# Antibody Fv mutants against acylphosphatase

Target, a eukaryotic acylphosphatase: MSLRAVEYEVHGIVQGVWFRAHTQDKARQLGVVGWVMNTSQGTVKGEVQGRDAAVEEMKDWLATKGSPHSVIERCEFRNERELEALEYSSFSTKRR

Starting Fv, numbered sequentially along each chain: VH: QVQLVQSGAEVKKPGASVKVSCKAFGYTFTKYFIHWVRQAPGQGLEWVGWIYLNSGSTRYAQKFQGRVTMTRDTSISTAYMELSRLRSDDTAVYYCARWISDYGDTDKDYWGQGTMVTVSS VL: DIQMTQSPSSVSASVGDRVTIACQASQSISDFGNWYQQRPGKAPQLLIYKASNLQSGVPSRFSGSGSGTDFTLTINSLQPEDFATYYCQQLFSRSMTFGGGTKLEIK

Computed backbone of the complex, before any changes:
């Protein structure tokens, strides 16, 4: 019923620590869809969509947990919005 | 071409410290992590920790917390691992390595040649 | 810590044989497992990452499979240069634990 979307960008030691792979694993565990990628700026960014509770749990994980070897300095969320339907069928890792 | 060259073998007494160096050639030094892995004679591999060469940030395996210090000198493209309060069971070959990036990175891993550290009474 | 238990500890096989090495994690690691080859007197070298992805330059006779707790490395047509010790590694936790190793001897 209540579907939400949010864009995110995670700052810190977040590349080369399997962050994208762990993000995809966590997203599948929570049943959220979207994508994750490394940026040329050394950050990790993407989008999460799903039910309110799952999206909030995913946001908390992105902001405070991350992959085991990551060091999260900050996580920005933007363009948070309600959805009538999910815009992705799965949670994917983008290489670029 | 990428190469990691380690300092030579060391013989130490129990209670001493050892500092092993790992000099990088053939790539931008600060972009990567250096992992340290040891292997006691006739035994398996054991992860010691990593250093992120950009910031100098480190992470150590719980077993080594409080006894290991990893540093780097970016001006000479060299990473270091220092292990203090040595015991006989610290006798091992110590490797430095640059592992692949996560998730489909097709670059290869690179390992130093290993440094034998012998701790004997 | 997540323990990685390899079996067998050693295996003796002939050139051309199919060899299977198993690794079992003490708890689920999803597909966060790697396989390494270490030839005598040499540093280890990555073969397989994230359970089933073949590292660039590794011969196609090597393959990996598994998810959760059970992982397998297979060598489909054993060659003389495959004489080595093989290690699994988990990447799921902060400990990055290796298995105890499997020594492969060529008859």
């Amino acid at each position: 019923m209540s579907l939400r979307a949010v864009e995110y960008e995670v700052h810190g030691i977040v590349q080369g620590v399997w962050f994208r792979a762990h993000t995809q694993d966590k997203a599948r565990q929570l049943g959220v869809v979207g994508w994750v990628m490394n940026t040329s700026q050394g950050t990790v960014k993407g989008e999460v969509q799903g039910r309110d509770a799952a999206v909030e749990e995913m946001k908390d994980w992105l902001a405070t947990k991350g992959s085991p070897h990551s060091v999260i300095e900050r996580c920005e969320f933007r363009n948070e919005r309600e959805l009538e339907a999910l815009e992705y069928s799965s949670f994917s890792t983008k290489r670029r | 071409q990428v190469q990691l060259v380690q300092s030579g073998a060391e013989v130490k007494k129990p209670g001493a410290s050892v500092k092993v160096s790992c000099k990088a050639f053939g790539y931008t030094f600060t972009k990567y992590f250096i992992h340290w892995v040891r292997q006691a004679p006739g035994q398996g591999l054991e992860w010691v920790g990593w250093i992120y060469l950009n910031s100098g940030s480190t992470r150590y395996a719980q077993k080594f917390q409080g006894r290991v210090t990893m540093t780097r000198d970016t001006s000479i493209s060299t990473a270091y691992m220092e292990l203090s309060r040595l015991r006989s069971d610290d006798t091992a070959v110590y490797y430095c390595a640059r592992w692949i990036s996560d998730y489909g990175d097709t670059d290869k891993d690179y390992w130093g040649q290993g440094t034998m550290v012998t701790v004997s009474s | 810590d997540i323990q990685m238990t390899q079996s067998p500890s050693s295996v003796s096989a002939s050139v051309g044989d199919r060899v299977t090495i198993a690794c079992q994690a003490s708890q689920s690691i999803s597909d966060f497992g790697n396989w390494y080859q270490q030839r005598p007197g040499k540093a280890p070298q990555l073969l397989i990452y994230k359970a089933s992805n073949l590292q660039s330059g590794v011969p196609s006779r090597f393959s990996g499979s598994g998810s959760g707790t059970d992982f397998t490395l297979t060598i489909n047509s054993l060659q003389p240069e495959d004489f080595a010790t093989y290690y699994c590694q988990q990447l799921f936790s902060r400990s990055m634990t290796f298995g105890g190793g499997t020594k492969l001897e060529i008859k």

All structures and effects on binding described here were computed predictions, not laboratory measurements.

## Mutant 1

Carrying phenylalanine in place of heavy-chain Asp102 and methionine in place of heavy-chain Tyr103, the modelled complex appeared less stable than the starting one. The aspartate had formed a salt bridge with target Arg20 and a hydrogen bond to the Phe19 backbone, while the tyrosine had hydrogen-bonded to target Gln24. Nonpolar replacements could not supply those bonds, but the mutant could not be placed reliably, so the cause remained uncertain. The start stayed the running best.

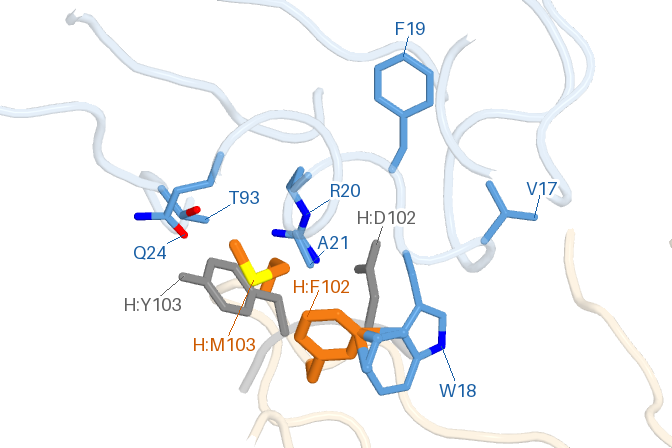
Phenylalanine and methionine in place of heavy-chain Asp102 and Tyr103 near target Phe19, Arg20 and Gln24, with old side chains gray, new ones orange and target residues blue. Only one of the repeated predictions is pictured each time, with dashes for its possible hydrogen bonds; the text goes by what most predictions agree on, which may be fewer bonds.

## Mutant 2

Glutamate in place of heavy-chain Asp102 shifted predicted binding unfavorably and was dropped. Glutamate kept the charge but added a methylene, suggesting that the reach of the carboxylate mattered. No trustworthy structure emerged to confirm this.

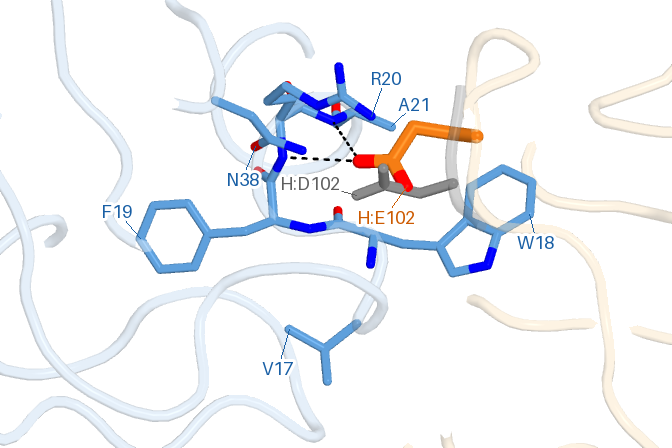
Glutamate in place of heavy-chain Asp102, near target Trp18, Phe19 and Arg20.

## Mutant 3

The mutant with tryptophan in place of light-chain Lys50 was expected to bind about as well as the running best. Both side chains lay against target Trp18 and Ala21, so the indole apparently added little to what lysine's hydrocarbon stem provided. Lysine stayed.

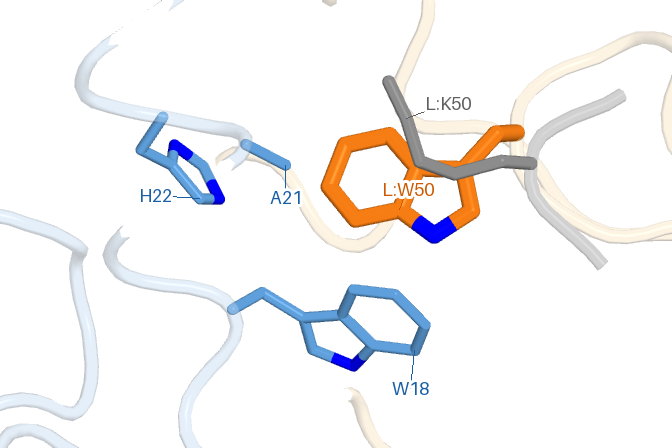
Tryptophan in place of light-chain Lys50, near target Trp18, Ala21 and His22.

## Mutant 4

Introduced into the binder, valine in place of heavy-chain Ser57 improved the predicted affinity. This CDR-H2 serine had only grazed target Ile13, whereas valine packed against it. Covering a hydrophobic side chain with another probably accounted for the gain, and the mutant became the running best.

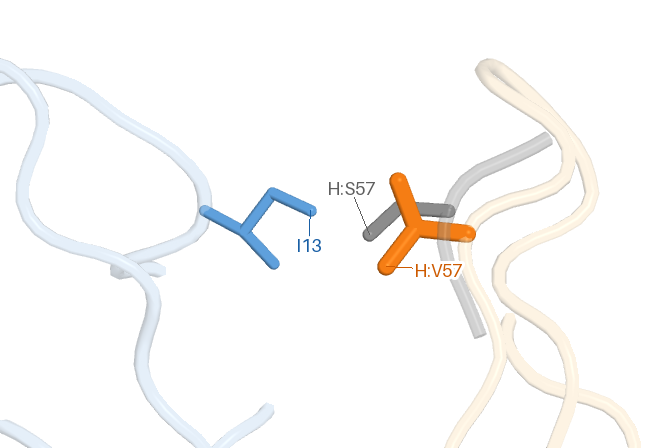
Valine in place of heavy-chain Ser57, beside target Ile13.

## Mutant 5

Next came tryptophan in place of heavy-chain Tyr103 and tyrosine in place of light-chain Phe92. Computed affinity improved, and both were carried forward.

In the running best, Tyr103 had rested on target Ala21, Thr93 and Arg95; the tryptophan lay against Gln15 and Gly16 instead. Light-chain Tyr92 used its added hydroxyl to hydrogen-bond with target Gln29. Heavy-chain Asp102 also gained bonds to the target backbone at Gly16 and Val17, although some packing around target Trp18 was lost. Neither mutation could be credited separately.

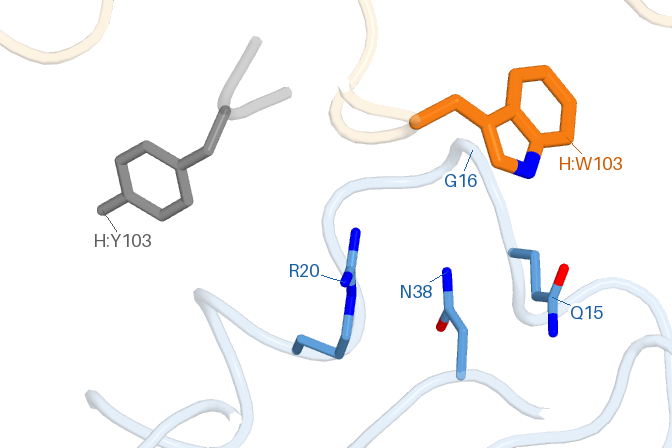
Tryptophan in place of heavy-chain Tyr103 near target Gln15, Gly16 and Arg20, with the old binder overlaid on the new pose.

## Mutant 6

With leucine in place of heavy-chain Asp102, the modelled complex appeared far less stable than the running best. Leucine still touched target Trp18, but the salt bridge to Arg20 and the hydrogen bonds to the backbone of Gly16, Val17 and Trp18 were gone. Backbone NH groups beside an arginine make a natural site for an anion, which a hydrocarbon of similar size presumably could not satisfy. Aspartate stayed.

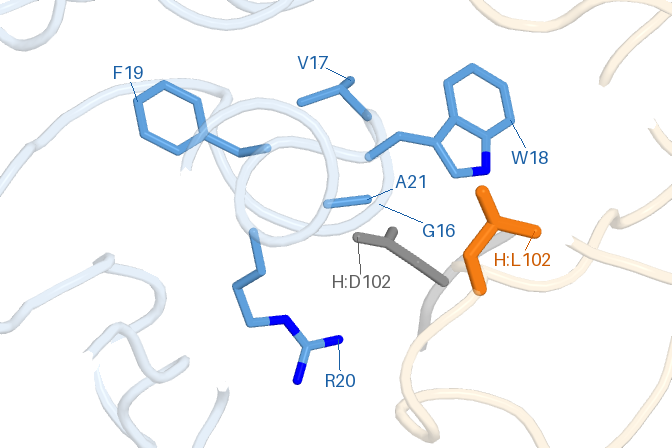
Leucine in place of heavy-chain Asp102, beside target Gly16 through Ala21.

## Mutant 7

Isoleucine in place of heavy-chain Phe33 and asparagine in place of light-chain Arg94, when put into the running best, shifted predicted binding sharply for the worse. Neither was kept.

The CDR-H1 phenylalanine had covered target Ile13, Gly16 and Val17, while isoleucine merely brushed the latter two. Asparagine preserved the arginine's contacts with target Pro68 and His69. Loss of the broad ring was therefore the likelier cause, though it was not tested alone.

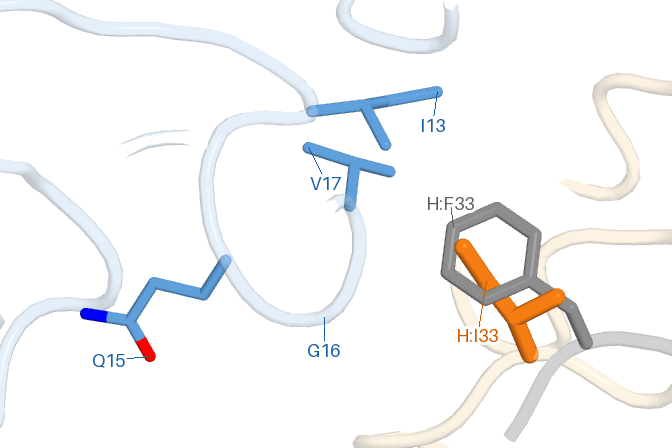
Isoleucine in place of heavy-chain Phe33, near target Ile13, Gly16 and Val17.

## Mutant 8

The mutant with leucine in place of light-chain Met96 was predicted to bind much as the running best did. Leucine packed against target His69 as methionine had, consistent with their similar size and hydrophobicity. A backbone hydrogen bond from light-chain Arg94 to that histidine disappeared without evident cost. Methionine was retained.

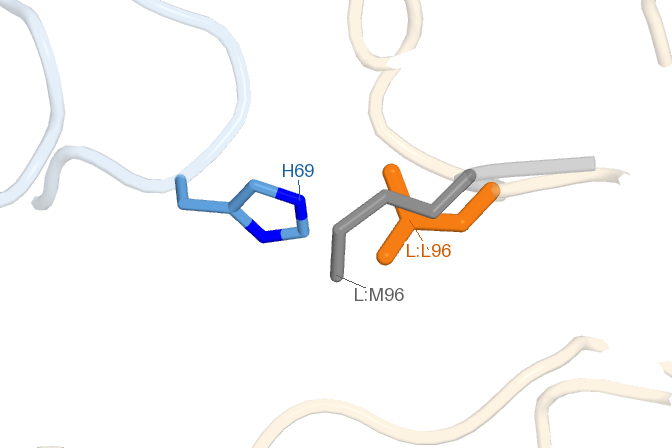
Leucine in place of light-chain Met96, beside target His69.

## Mutant 9

Introduced together, leucine in place of heavy-chain Ser101 and arginine in place of light-chain Phe32 compromised the predicted affinity and were set aside.

Where phenylalanine had packed against target His22 and Asp25, arginine made a hydrogen bond and a salt bridge. Leucine, however, largely lost the serine's contact with target Gly16, and neighboring heavy-chain Asp102 lost hydrogen bonds to target Gly16, Val17 and Arg20. New polar contacts must repay the cost of shedding water, and these may have been too weak to offset the losses.

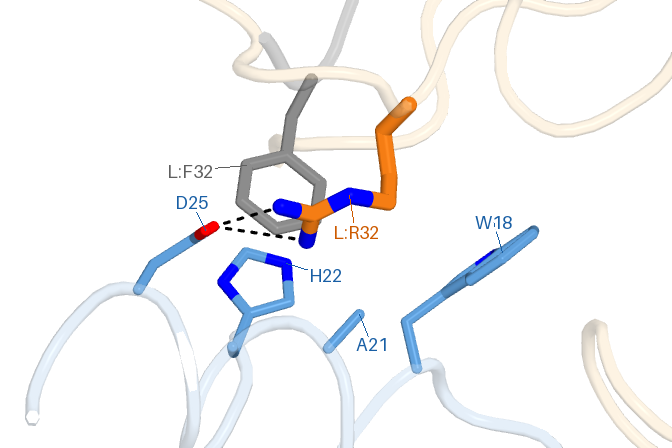
Arginine in place of light-chain Phe32, near target Trp18, His22 and Asp25.

## Mutant 10

This mutant had tyrosine in place of heavy-chain Phe33 and asparagine in place of heavy-chain Arg59. Computed affinity worsened greatly, and the running best stood.

Tyrosine hydrogen-bonded to the target Gln15 backbone but gave up the packing on Ile13. Arginine had only skimmed target Val71, while asparagine bonded to His69. The new bonds may not have compensated for lost hydrophobic contact and lost bonds elsewhere, but the contacts did not clearly explain so large a drop.

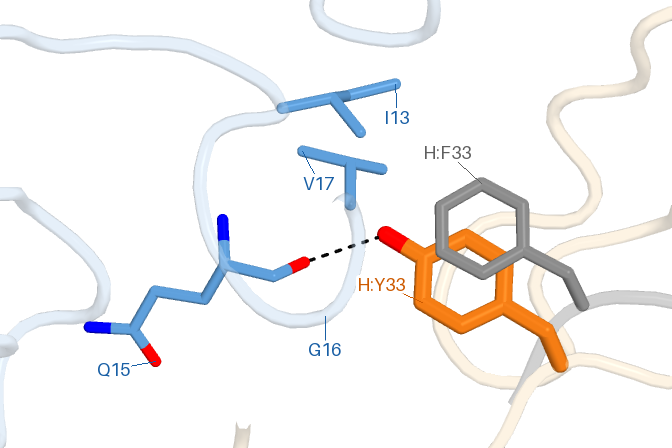
Tyrosine in place of heavy-chain Phe33, near target Ile13, Gln15 and Val17.

## Mutant 11

Carrying glutamate in place of heavy-chain Trp103, the modelled complex appeared about as stable as the running best, which was kept. Packing on target Gln15 and Gly16 gave way to glancing contact with Arg20 and Arg95, and heavy-chain Asp102 lost its bonds to target Gly16 and Val17. Heavy-chain Ile100 and light-chain Leu91 regained target Trp18, perhaps in compensation. Neither the indole nor those particular bonds seemed indispensable.

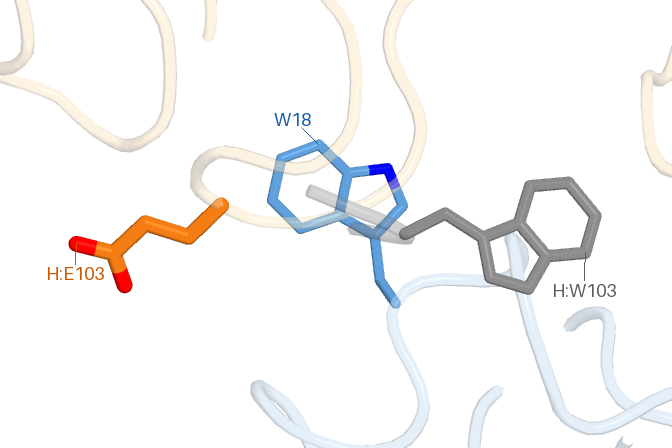
Glutamate in place of heavy-chain Trp103, shown with target Trp18 and the old binder overlaid on the new pose.

## Mutant 12

Leucine in place of heavy-chain Phe33, with asparagine in place of light-chain Leu91, moved predicted binding in an unfavorable direction. Leu33 held target Val17 but lost Ile13 and Gly16. Asn91 met target Trp18, whereas its predecessor had lightly touched His22 and Pro68. Light-chain Lys50 also came near the like-charged target Arg28. Reduced coverage at heavy-chain position 33 was again a plausible contributor, and both mutations were dropped.

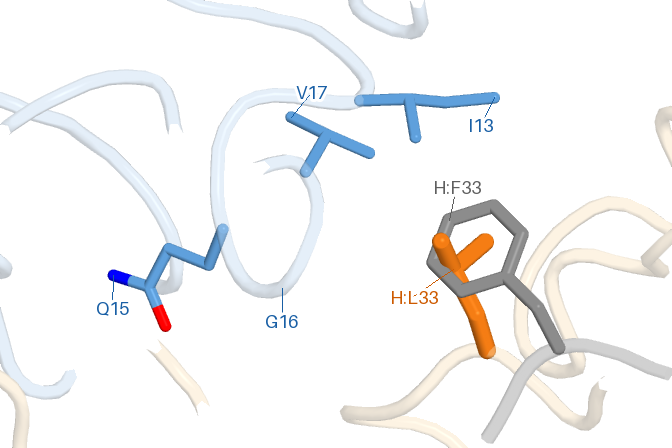
Leucine in place of heavy-chain Phe33, near target Ile13, Gly16 and Val17.

## Mutant 13

The mutant with aspartate in place of heavy-chain Ser101 was expected to bind more avidly than the running best, and replaced it.

Serine had simply rested against target Gly16. Aspartate hydrogen-bonded to the target backbone at Gly16, Val17 and Trp18 and formed a salt bridge with Arg20. It thus took over the role of heavy-chain Asp102, which now bonded to the backbone of target Arg20 and Ala21. The gain probably came from having carboxylates on both the loop and the start of the adjoining helix, where exposed NH groups favor negative charge.

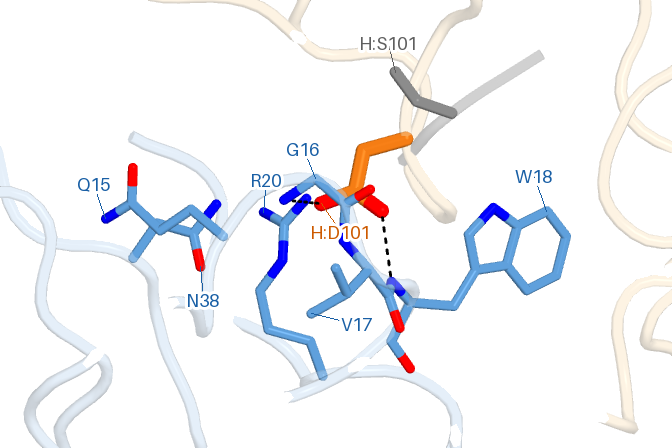
Aspartate in place of heavy-chain Ser101, near target Gly16, Val17, Trp18 and Arg20.

## Mutant 14

Introduced into CDR-L3, histidine in place of light-chain Tyr92 and glutamine in place of light-chain Met96 severely compromised the computed affinity. Tyrosine had packed against target His22, which the smaller histidine scarcely reached. Glutamine kept methionine's contact with target His69 and added a hydrogen bond. Lost aromatic packing or the burial of a polar amide could have been responsible. Neither mutation was kept.

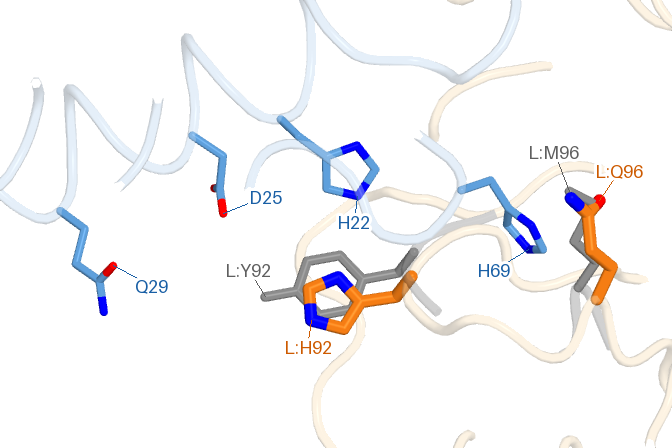
Histidine and glutamine in place of light-chain Tyr92 and Met96, near target His22, Gln29 and His69.

## Mutant 15

Tyrosines were put in place of light-chain Ser30 and Leu91. Predicted affinity fell steeply, and both were discarded.

Serine's hydrogen bond to target Asp25 vanished, with Tyr30 only brushing target Gln29, and light-chain Asp31 came close to the target aspartate. Tyr91 still contacted target Trp18, but light-chain Phe32 and Lys50 no longer did. The bulkier rings may have disturbed the fit, exchanging a hydrogen bond for charge repulsion.

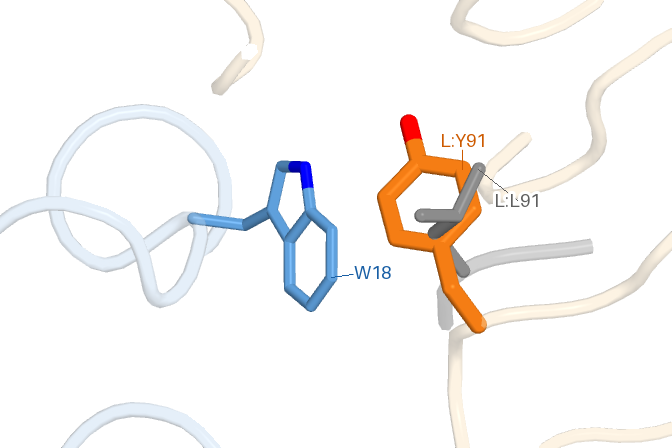
Tyrosine in place of light-chain Leu91, beside target Trp18.

## Mutant 16

Carrying phenylalanine in place of heavy-chain Val57 and glutamine in place of heavy-chain Gly104, the modelled complex appeared much less stable, leaving the running best unchanged.

Phenylalanine kept target Ile13 and added Val71. Unlike glycine, which had hardly touched the target, glutamine packed against its Thr93 and made a backbone hydrogen bond to its Arg95. Yet heavy-chain Asp102 lost its bonds to the backbone of target Arg20 and Ala21. Removing a flexible glycine may have reshaped CDR-H3, or the larger ring may have displaced the binder.

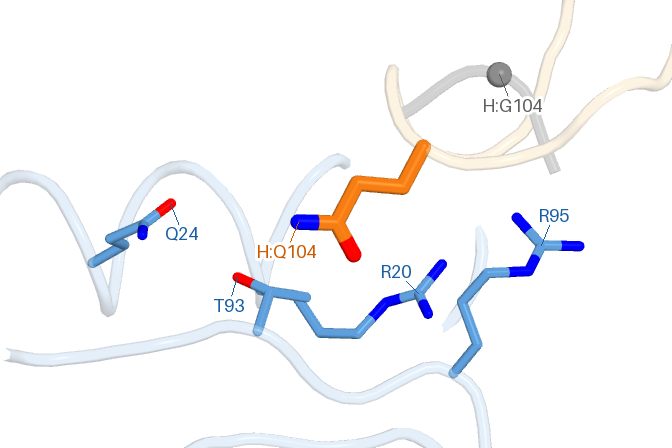
Glutamine in place of heavy-chain Gly104 near target Thr93 and Arg95, with the old binder overlaid on the new pose.

## Mutant 17

Glutamine in place of heavy-chain Asp102 caused a large unfavorable shift in predicted binding and was not kept. Aspartate had bonded to the backbone of target Arg20 and Ala21 and paired with the arginine's charge; glutamine made only faint contact with either. A neutral amide apparently could not stand in for the carboxylate, even with heavy-chain Asp101 alongside.

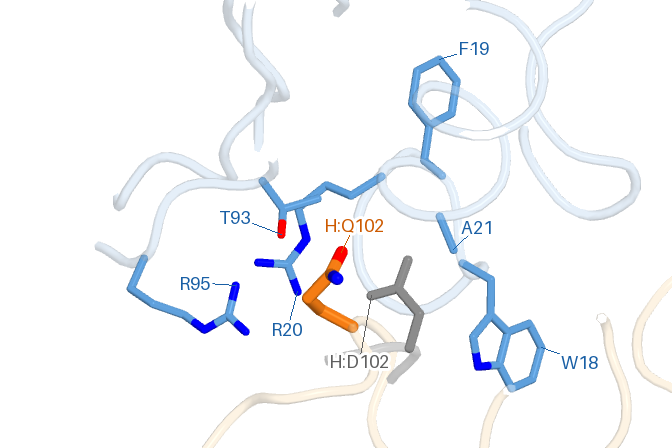
Glutamine in place of heavy-chain Asp102, near target Trp18, Arg20 and Ala21.

## What the predictions favored

The best design carried heavy-chain Val57, Asp101 and Trp103 and light-chain Tyr92, and was predicted to bind far better than the start, with a confidently modelled interface.

Its sequence: VH: QVQLVQSGAEVKKPGASVKVSCKAFGYTFTKYFIHWVRQAPGQGLEWVGWIYLNSGVTRYAQKFQGRVTMTRDTSISTAYMELSRLRSDDTAVYYCARWIDDWGDTDKDYWGQGTMVTVSS VL: DIQMTQSPSSVSASVGDRVTIACQASQSISDFGNWYQQRPGKAPQLLIYKASNLQSGVPSRFSGSGSGTDFTLTINSLQPEDFATYYCQQLYSRSMTFGGGTKLEIK

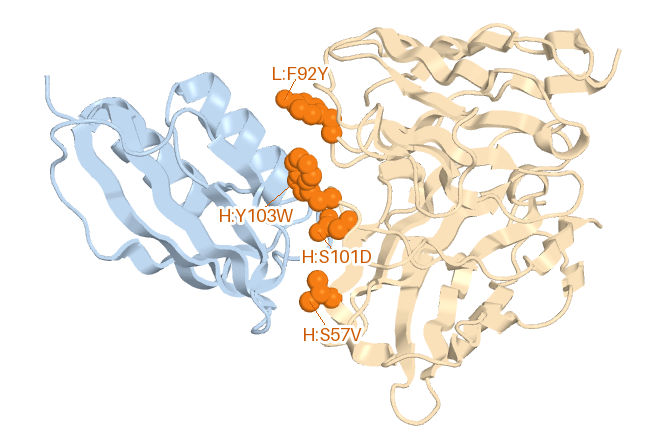
The whole final complex, with the target pale blue, the binder pale orange and side chains differing from the start as orange spheres.

Above all, the predictions favored aspartates at heavy-chain positions 101 and 102, facing the target backbone from Gly16 to Ala21 and the charge of Arg20. Every replacement at 102 fared worse, even glutamate. Heavy-chain position 103 was more tolerant, at least before Asp101 was added.

Around target Ile13, they favored hydrophobic packing from heavy-chain Val57 and Phe33, alongside Tyr52. Every mutant lacking Phe33 lost ground, though each carried a second mutation. Target His69 sat against heavy-chain Trp47, Trp50 and Arg59 and light-chain Arg94 and Met96, where leucine served about as well as methionine. Light-chain Phe32, Lys50, Leu91 and Tyr92 together covered target Trp18, Ala21 and His22, while the small light-chain Ser30 bonded to target Asp25.

Paired mutations argued, less directly, against bulk at heavy-chain 57 and 104 or light-chain 30 and 91, and against polar replacements at light-chain 32, 91, 92 and 96. Extra contacts alone were a poor guide: the predictions favored additions that preserved both the hydrophobic packing and the short acidic side chains beside target Arg20.